# Fitting a helical minibinder to MobC

A lone tryptophan stands out on the helical face of MobC, a mobilisation protein from Eubacteriales and our target. Its broad ring lies among leucines and isoleucines, with polar and charged side chains nearby. The binder is a 70-residue design with two helices. All structures and effects on binding described here are a model's predictions, untested by experiment.

Target sequence: MANRSRPYSVHIMVTEEEKELIEEKRKLAGFSNTGAYMRKIAIDGQIFKLDNAPLKVVSSQMTGIATNINQIAKRVNSTDTIYDDDIKEIKEMTNEIWLSLKSILSKLP

Starting binder: DDDDDDDDEISKILNILLELSKTLKSIIKKLAKQLSSGDDDDDKKKKRKALKSLEEIKEELREIAEILVQ

At the start, binder helix 1 runs along the target from L55, past M62 and I69, to the loop holding D80 and I82. Helix 2 returns along target I87, I90, W98 and L105. Each candidate is made from the best design so far, called the working design, and compared with it.

## 1. I16->D

The change I16->D is disfavored by the calculation and is dropped. Binder I16, in helix 1, rests against target M62, and with aspartate there the model cannot place the binder reliably. A likely reason is that a carboxylate gives up water on approaching a methionine and receives no polar partner in return.

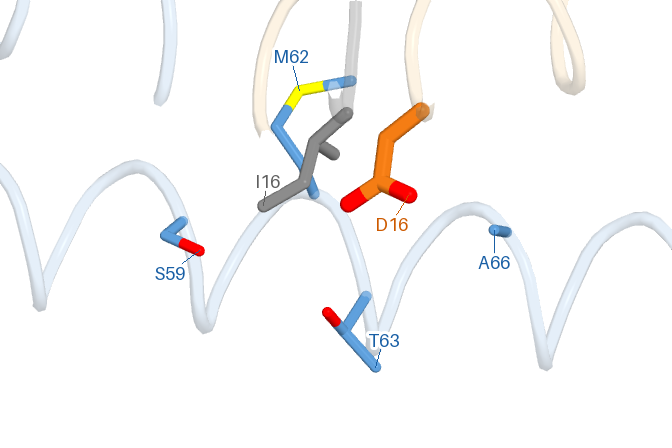
The I16->D site, with the old side chain in gray, the new one in orange, and target S59, M62, T63 and A66 in blue. Each close-up shows one of several predicted models, with close polar atoms joined by dashes; the text goes by what most predictions agree on, which may be fewer bonds.

## 2. E9->P + L31->A + L68->Q

The calculation disfavors E9->P + L31->A + L68->Q, so the starting design stays. In helix 1, E9 lies against target L55 and K56 and hydrogen-bonds to S59, while L31 meets target I82. In helix 2, L68 grazes target L105. The candidate has no dependable docked arrangement.

Proline can disturb a helix, alanine removes most of a leucine's nonpolar surface, and glutamine brings a polar group toward a greasy neighbor. Any of these could contribute, and their effects cannot be separated here.

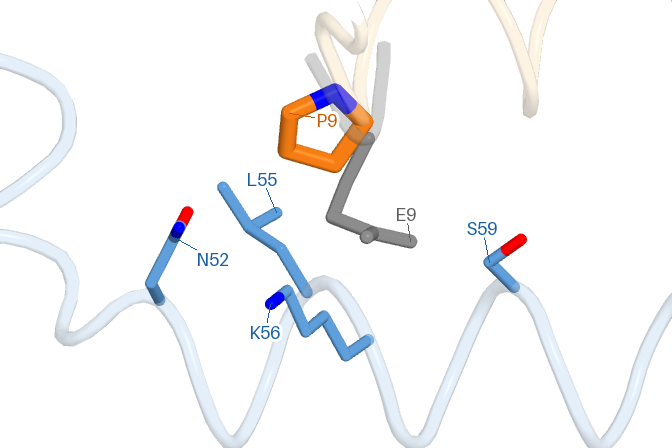
E9->P, shown with target N52, L55, K56 and S59.

## 3. E60->Q

E60->Q makes little difference to the calculation and is not kept. The glutamate, in helix 2, only brushes target T94, whereas the glutamine lies against target W98. Binder L54 also reaches target I90, and binder D7 no longer sits near the like charge of target E18. These look like gains, yet added contacts need not improve predicted binding.

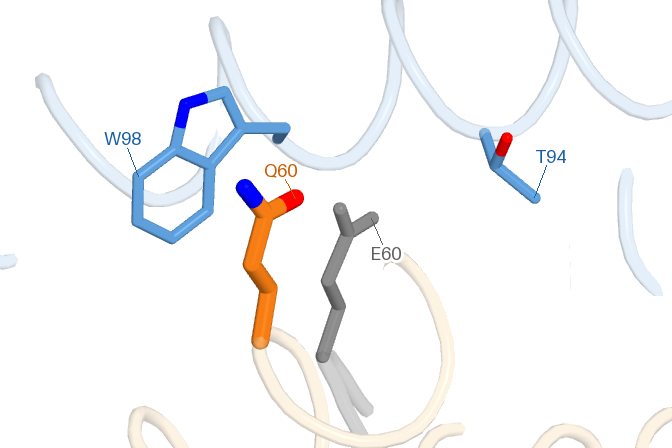
E60->Q beside target T94 and W98.

## 4. A65->V

The calculation is essentially indifferent to A65->V, and alanine remains. Valine turns a glancing contact between helix 2 and target L28 into a fuller one, and binder L68 settles against target L105. Binder V69, however, loses its own contact with L28, so the extra bulk may mostly redistribute the packing.

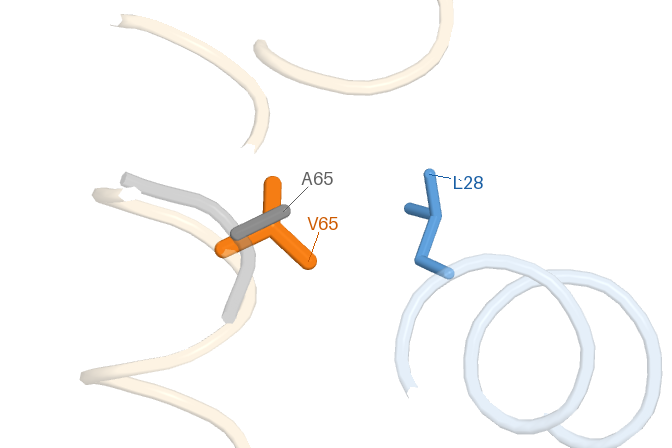
A65->V next to target L28.

## 5. Q34->L

Q34->L is favored by the calculation and enters the working design. The glutamine, late in helix 1, hydrogen-bonds to the backbone of target D80. Leucine cannot make that bond and instead leans against the same residue.

Along helix 1, binder I13, L20 and L24 gain contacts with target V58, I65 and I69, respectively. Binder K30 loses its packing with target N77, and binder A50 with target I87. Leucine suits helices well, and a snugger fit of this helix plausibly outweighs the lost hydrogen bond.

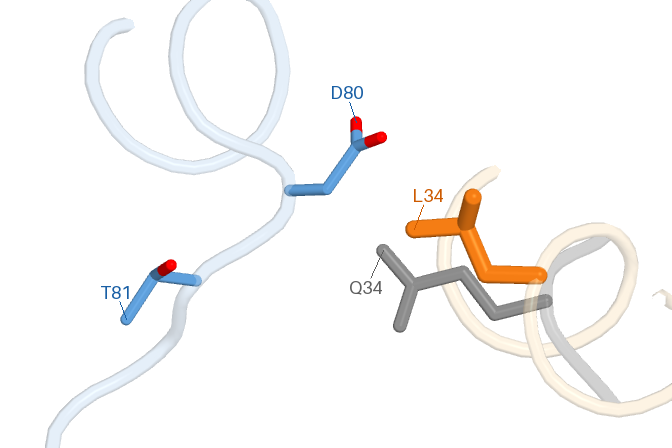
Q34->L with target D80 and T81.

## 6. L14->K

With L14->K, the candidate is disfavored and set aside. Leucine in helix 1 lies against target K25, while the new lysine finds no lasting partner. Binder I10 also lets go of target L55. The hydrocarbon stem of a target lysine can support a leucine, but its charged tip probably repels another lysine.

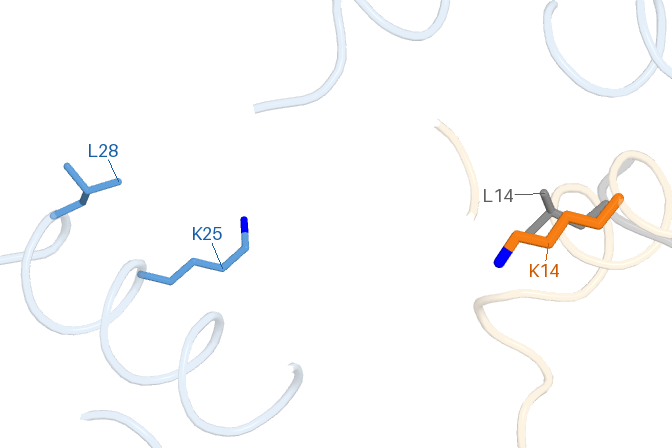
L14->K, drawn with target K25 and L28.

## 7. I16->G

The calculation disfavors I16->G, and isoleucine stays. Glycine keeps only a faint contact with target M62. Binder L20 now meets that methionine, binder T23 hydrogen-bonds to target N70, and binder L24 trades target I69 for I90. In helix 2, A50 loses target I82, and S53 loses a hydrogen bond to target K91.

Glycine is uncharged, so charge alone cannot explain the sensitivity of position 16. Both glycine and aspartate remove nonpolar bulk and form helices poorly, which suggests a shared cause.

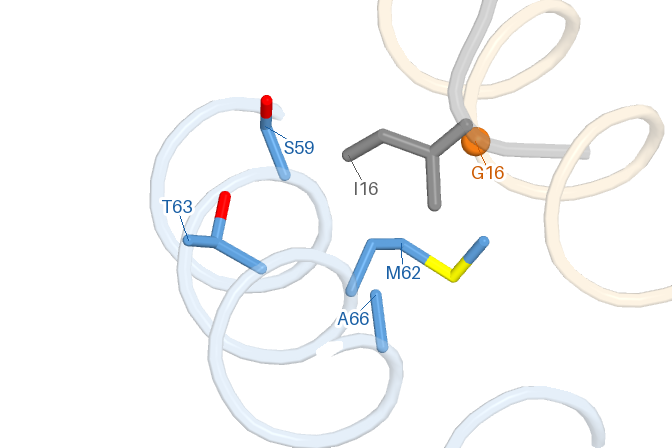
I16->G facing target S59, M62, T63 and A66.

## 8. I16->D + K49->E + I64->L

The combination I16->D + K49->E + I64->L is strongly disfavored, and none of it is retained. Beforehand, binder I16 covers target M62, binder I64 sits against target W98 and L101, and binder K49 has no consistent partner on the target. Afterward, the binder's placement is uncertain. The aspartate is a natural suspect, having been disfavored alone, but the charge reversal and the altered branching in helix 2 may add to the cost.

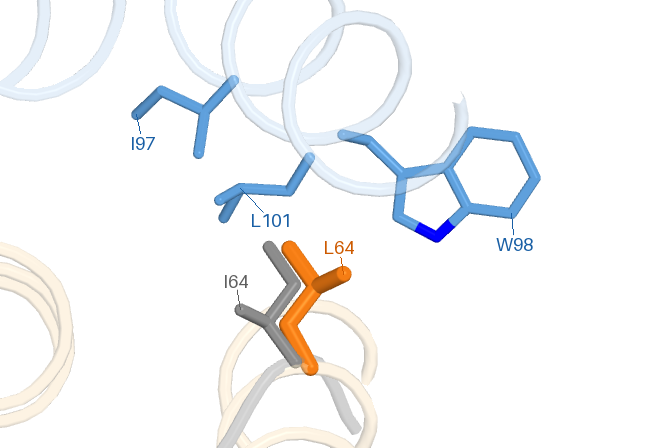
I64->L with target I97, W98 and L101.

## 9. K46->R

The calculation favors K46->R, which is carried forward. Neither lysine nor arginine holds a steady contact with the target from this helix 2 position. Elsewhere, binder D6 gains a backbone hydrogen bond to target N52, and binder L14 parts from target K25. Arginine keeps the positive charge and offers more hydrogen-bond donors, but these contacts do not clearly explain the gain.

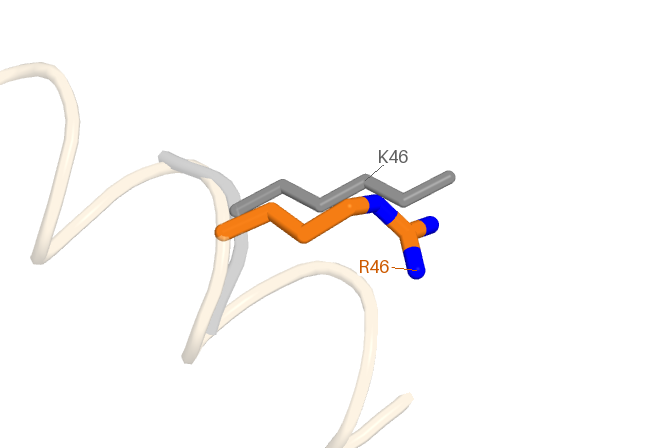
K46->R, with no target residue near enough to be drawn.

## 10. I64->F

I64->F is heavily disfavored by the calculation and is discarded. Isoleucine in helix 2 fits against target W98 and L101, whereas phenylalanine leaves the model without a trustworthy complex. An aromatic ring can pair well with tryptophan, but it needs room and a suitable angle. Here the larger, rigid side chain probably crowds the interface.

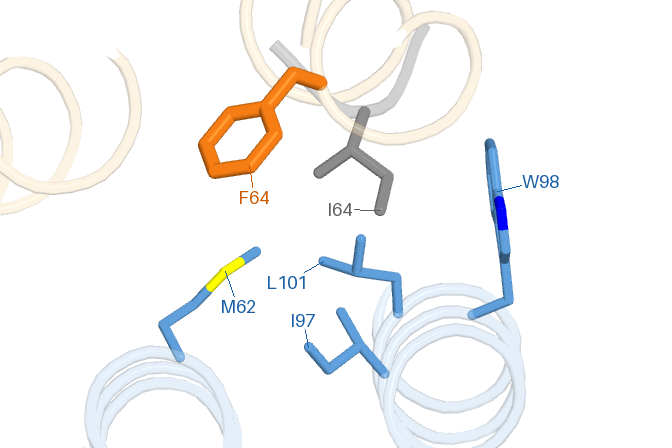
I64->F laid onto the earlier design's pose, with target M62, I97, W98 and L101.

## 11. A50->M

A50->M is favored and becomes part of the working design. Alanine in helix 2 touches target I82 and I87. Methionine keeps these partners and extends to target Y83 and D84, so its long, flexible chain appears to fill space where the target's loop joins a helix.

In helix 1, I13 reaches target L101, S26 hydrogen-bonds to target N77, and K30 bonds to that asparagine's backbone. The contacts with target V58, I65 and I69 that appeared in candidate 5 disappear, which suggests they are dispensable in this setting.

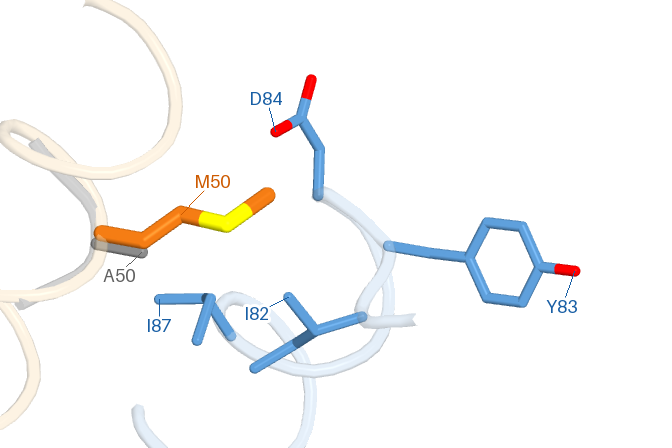
A50->M with target I82, Y83, D84 and I87, the old binder laid onto the new pose.

## 12. I16->D

Made in the updated working design, I16->D is strongly disfavored and again rejected. This time aspartate lies against target M62, as isoleucine does, but the binder shifts. Binder I13 exchanges target L101 for V58, and binder S26 and K30 lose their hydrogen bonds to target N77.

A new hydrogen bond from binder D6 to the backbone of target L50 does not make up the difference, nor does binder I67 meeting target W98. Touching M62 is apparently insufficient when the side chain is charged.

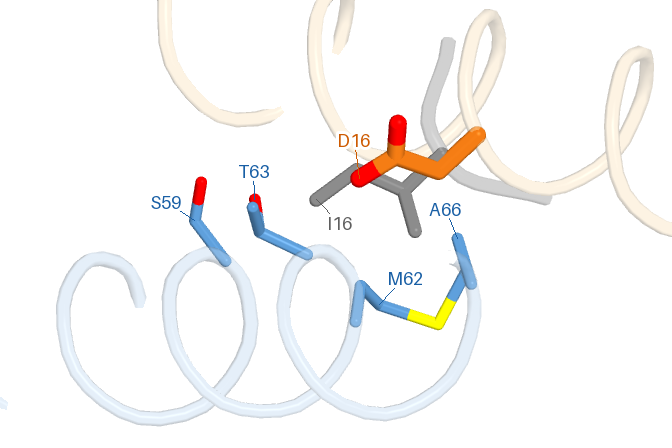
I16->D alongside target S59, M62, T63 and A66.

## 13. L24->Q

The calculation disfavors L24->Q by a wide margin, so leucine is kept. Binder L24, in helix 1, only skims target I90, yet the glutamine variant cannot be docked with confidence. So slight a contact does not explain so large a loss. The leucine may help hold the binder's own helices together, a role that a polar amide would fill poorly.

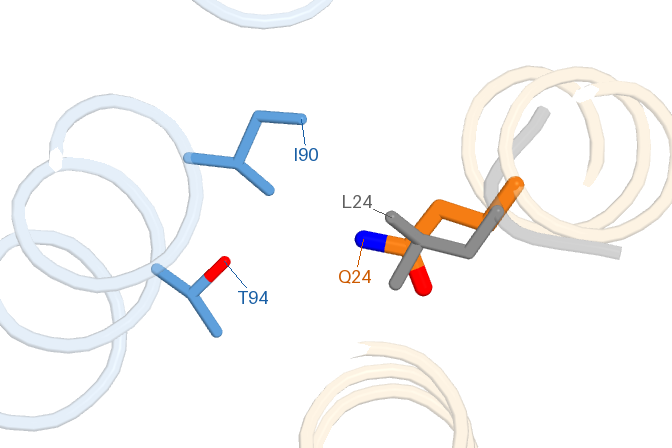
L24->Q near target I90 and T94.

## 14. D6->A

D6->A comes out about level with the working design and is not adopted. The aspartate, in the binder's opening loop, has no persistent target contact, while alanine rests on target L50. Binder E60 gains a salt bridge to target K91 and binder I67 meets target W98, but binder I10 loses target L55. The exchanges may cancel, and a small contact made from a loop may be worth little.

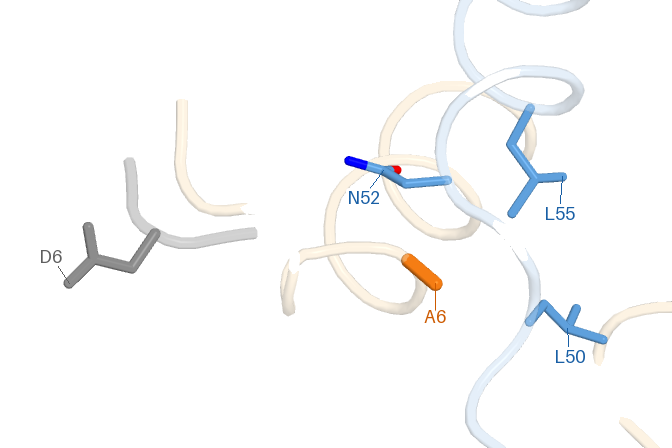
D6->A with target L50, N52 and L55, the old binder laid onto the new pose.

## 15. E60->V + E63->A + I64->L

The calculation neither favors nor disfavors E60->V + E63->A + I64->L appreciably, and the working design stands. Within helix 2, V60 makes fuller contact with target W98 than the glutamate does, while A63 gives up the contact that E63 has with that ring. Binder L64 retains target W98 and L101.

One contact with the tryptophan seems to replace another. Leucine, the same size as isoleucine, appears tolerable at position 64, at least in this company.

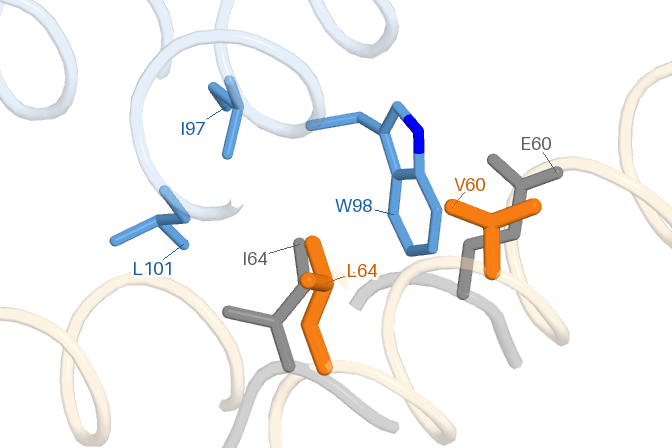
I64->L and E60->V with target I97, W98 and L101.

## 16. E9->I + L20->I + I57->M

Together, E9->I + L20->I + I57->M are favored by the calculation, and all are kept. Binder I9 has the same partners as the glutamate, target L55 and K56. Binder I20 holds target A66 but loses I69, and binder M57 holds target I90 and K91 but loses T94.

Elsewhere, binder L17 gains target L101 and binder I64 gains target L105, while binder I10 leaves target L55. A more nonpolar neighbor for L55, or closer seating near L101 and L105, could explain the gain, but no single change can be credited.

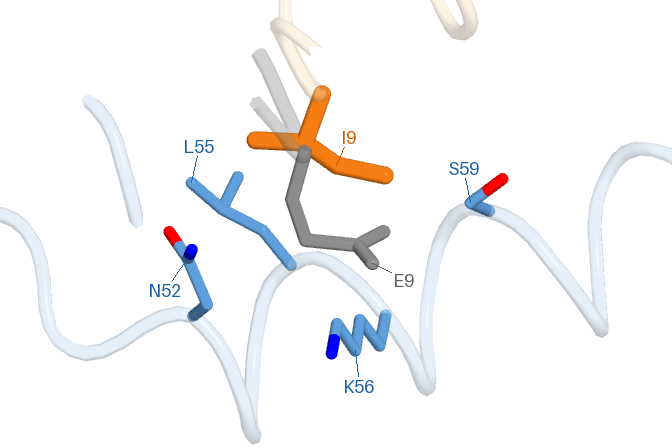
E9->I beside target N52, L55, K56 and S59.

## The resulting design

The best design carries E9->I + L20->I + Q34->L + K46->R + A50->M + I57->M. The calculation strongly favors it over the start and predicts its interface with confidence.

Final binder: DDDDDDDDIISKILNILLEISKTLKSIIKKLAKLLSSGDDDDDKKRKRKMLKSLEEMKEELREIAEILVQ

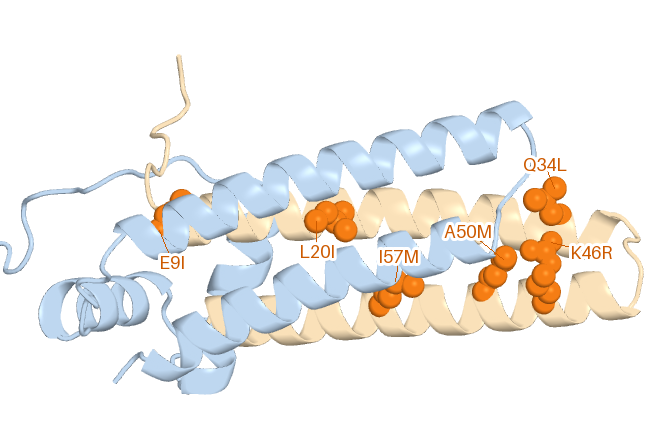
The whole final complex, with the target in pale blue, the binder in pale orange, and side chains that differ from the start as orange spheres.

## What MobC wants from a binder

The predictions favor a long nonpolar face shared by both binder helices. On helix 1, I9 and I13 cover target L55, and I13, I16 and L17 gather around target M62. Binder I20, T23 and I27 continue along target A66, I69 and A73. On helix 2, L54 and M57 meet target I90, while I64, I67 and L68 cover the stretch from target W98 to L105.

Each single change that is favored lies near the target's D80 to D84 segment in the final complex: leucine at binder position 34, arginine at 46 and methionine at 50. Polar contacts cluster here too. Binder R46, unpartnered when introduced, now forms a salt bridge with target D84 and a hydrogen bond to the backbone of target I82. Binder K30 pairs with target D80, binder S26 with target N77 and, farther along, binder E60 with target K91.

The predictions favor keeping isoleucine at binder position 16, leucine at 24 and a medium-sized aliphatic side chain at 64. They argue against aspartate or glycine at 16, glutamine at 24, phenylalanine at 64 and lysine at 14. The extra contacts tried at binder positions 6, 60 and 65 bring no clear gain in predicted binding.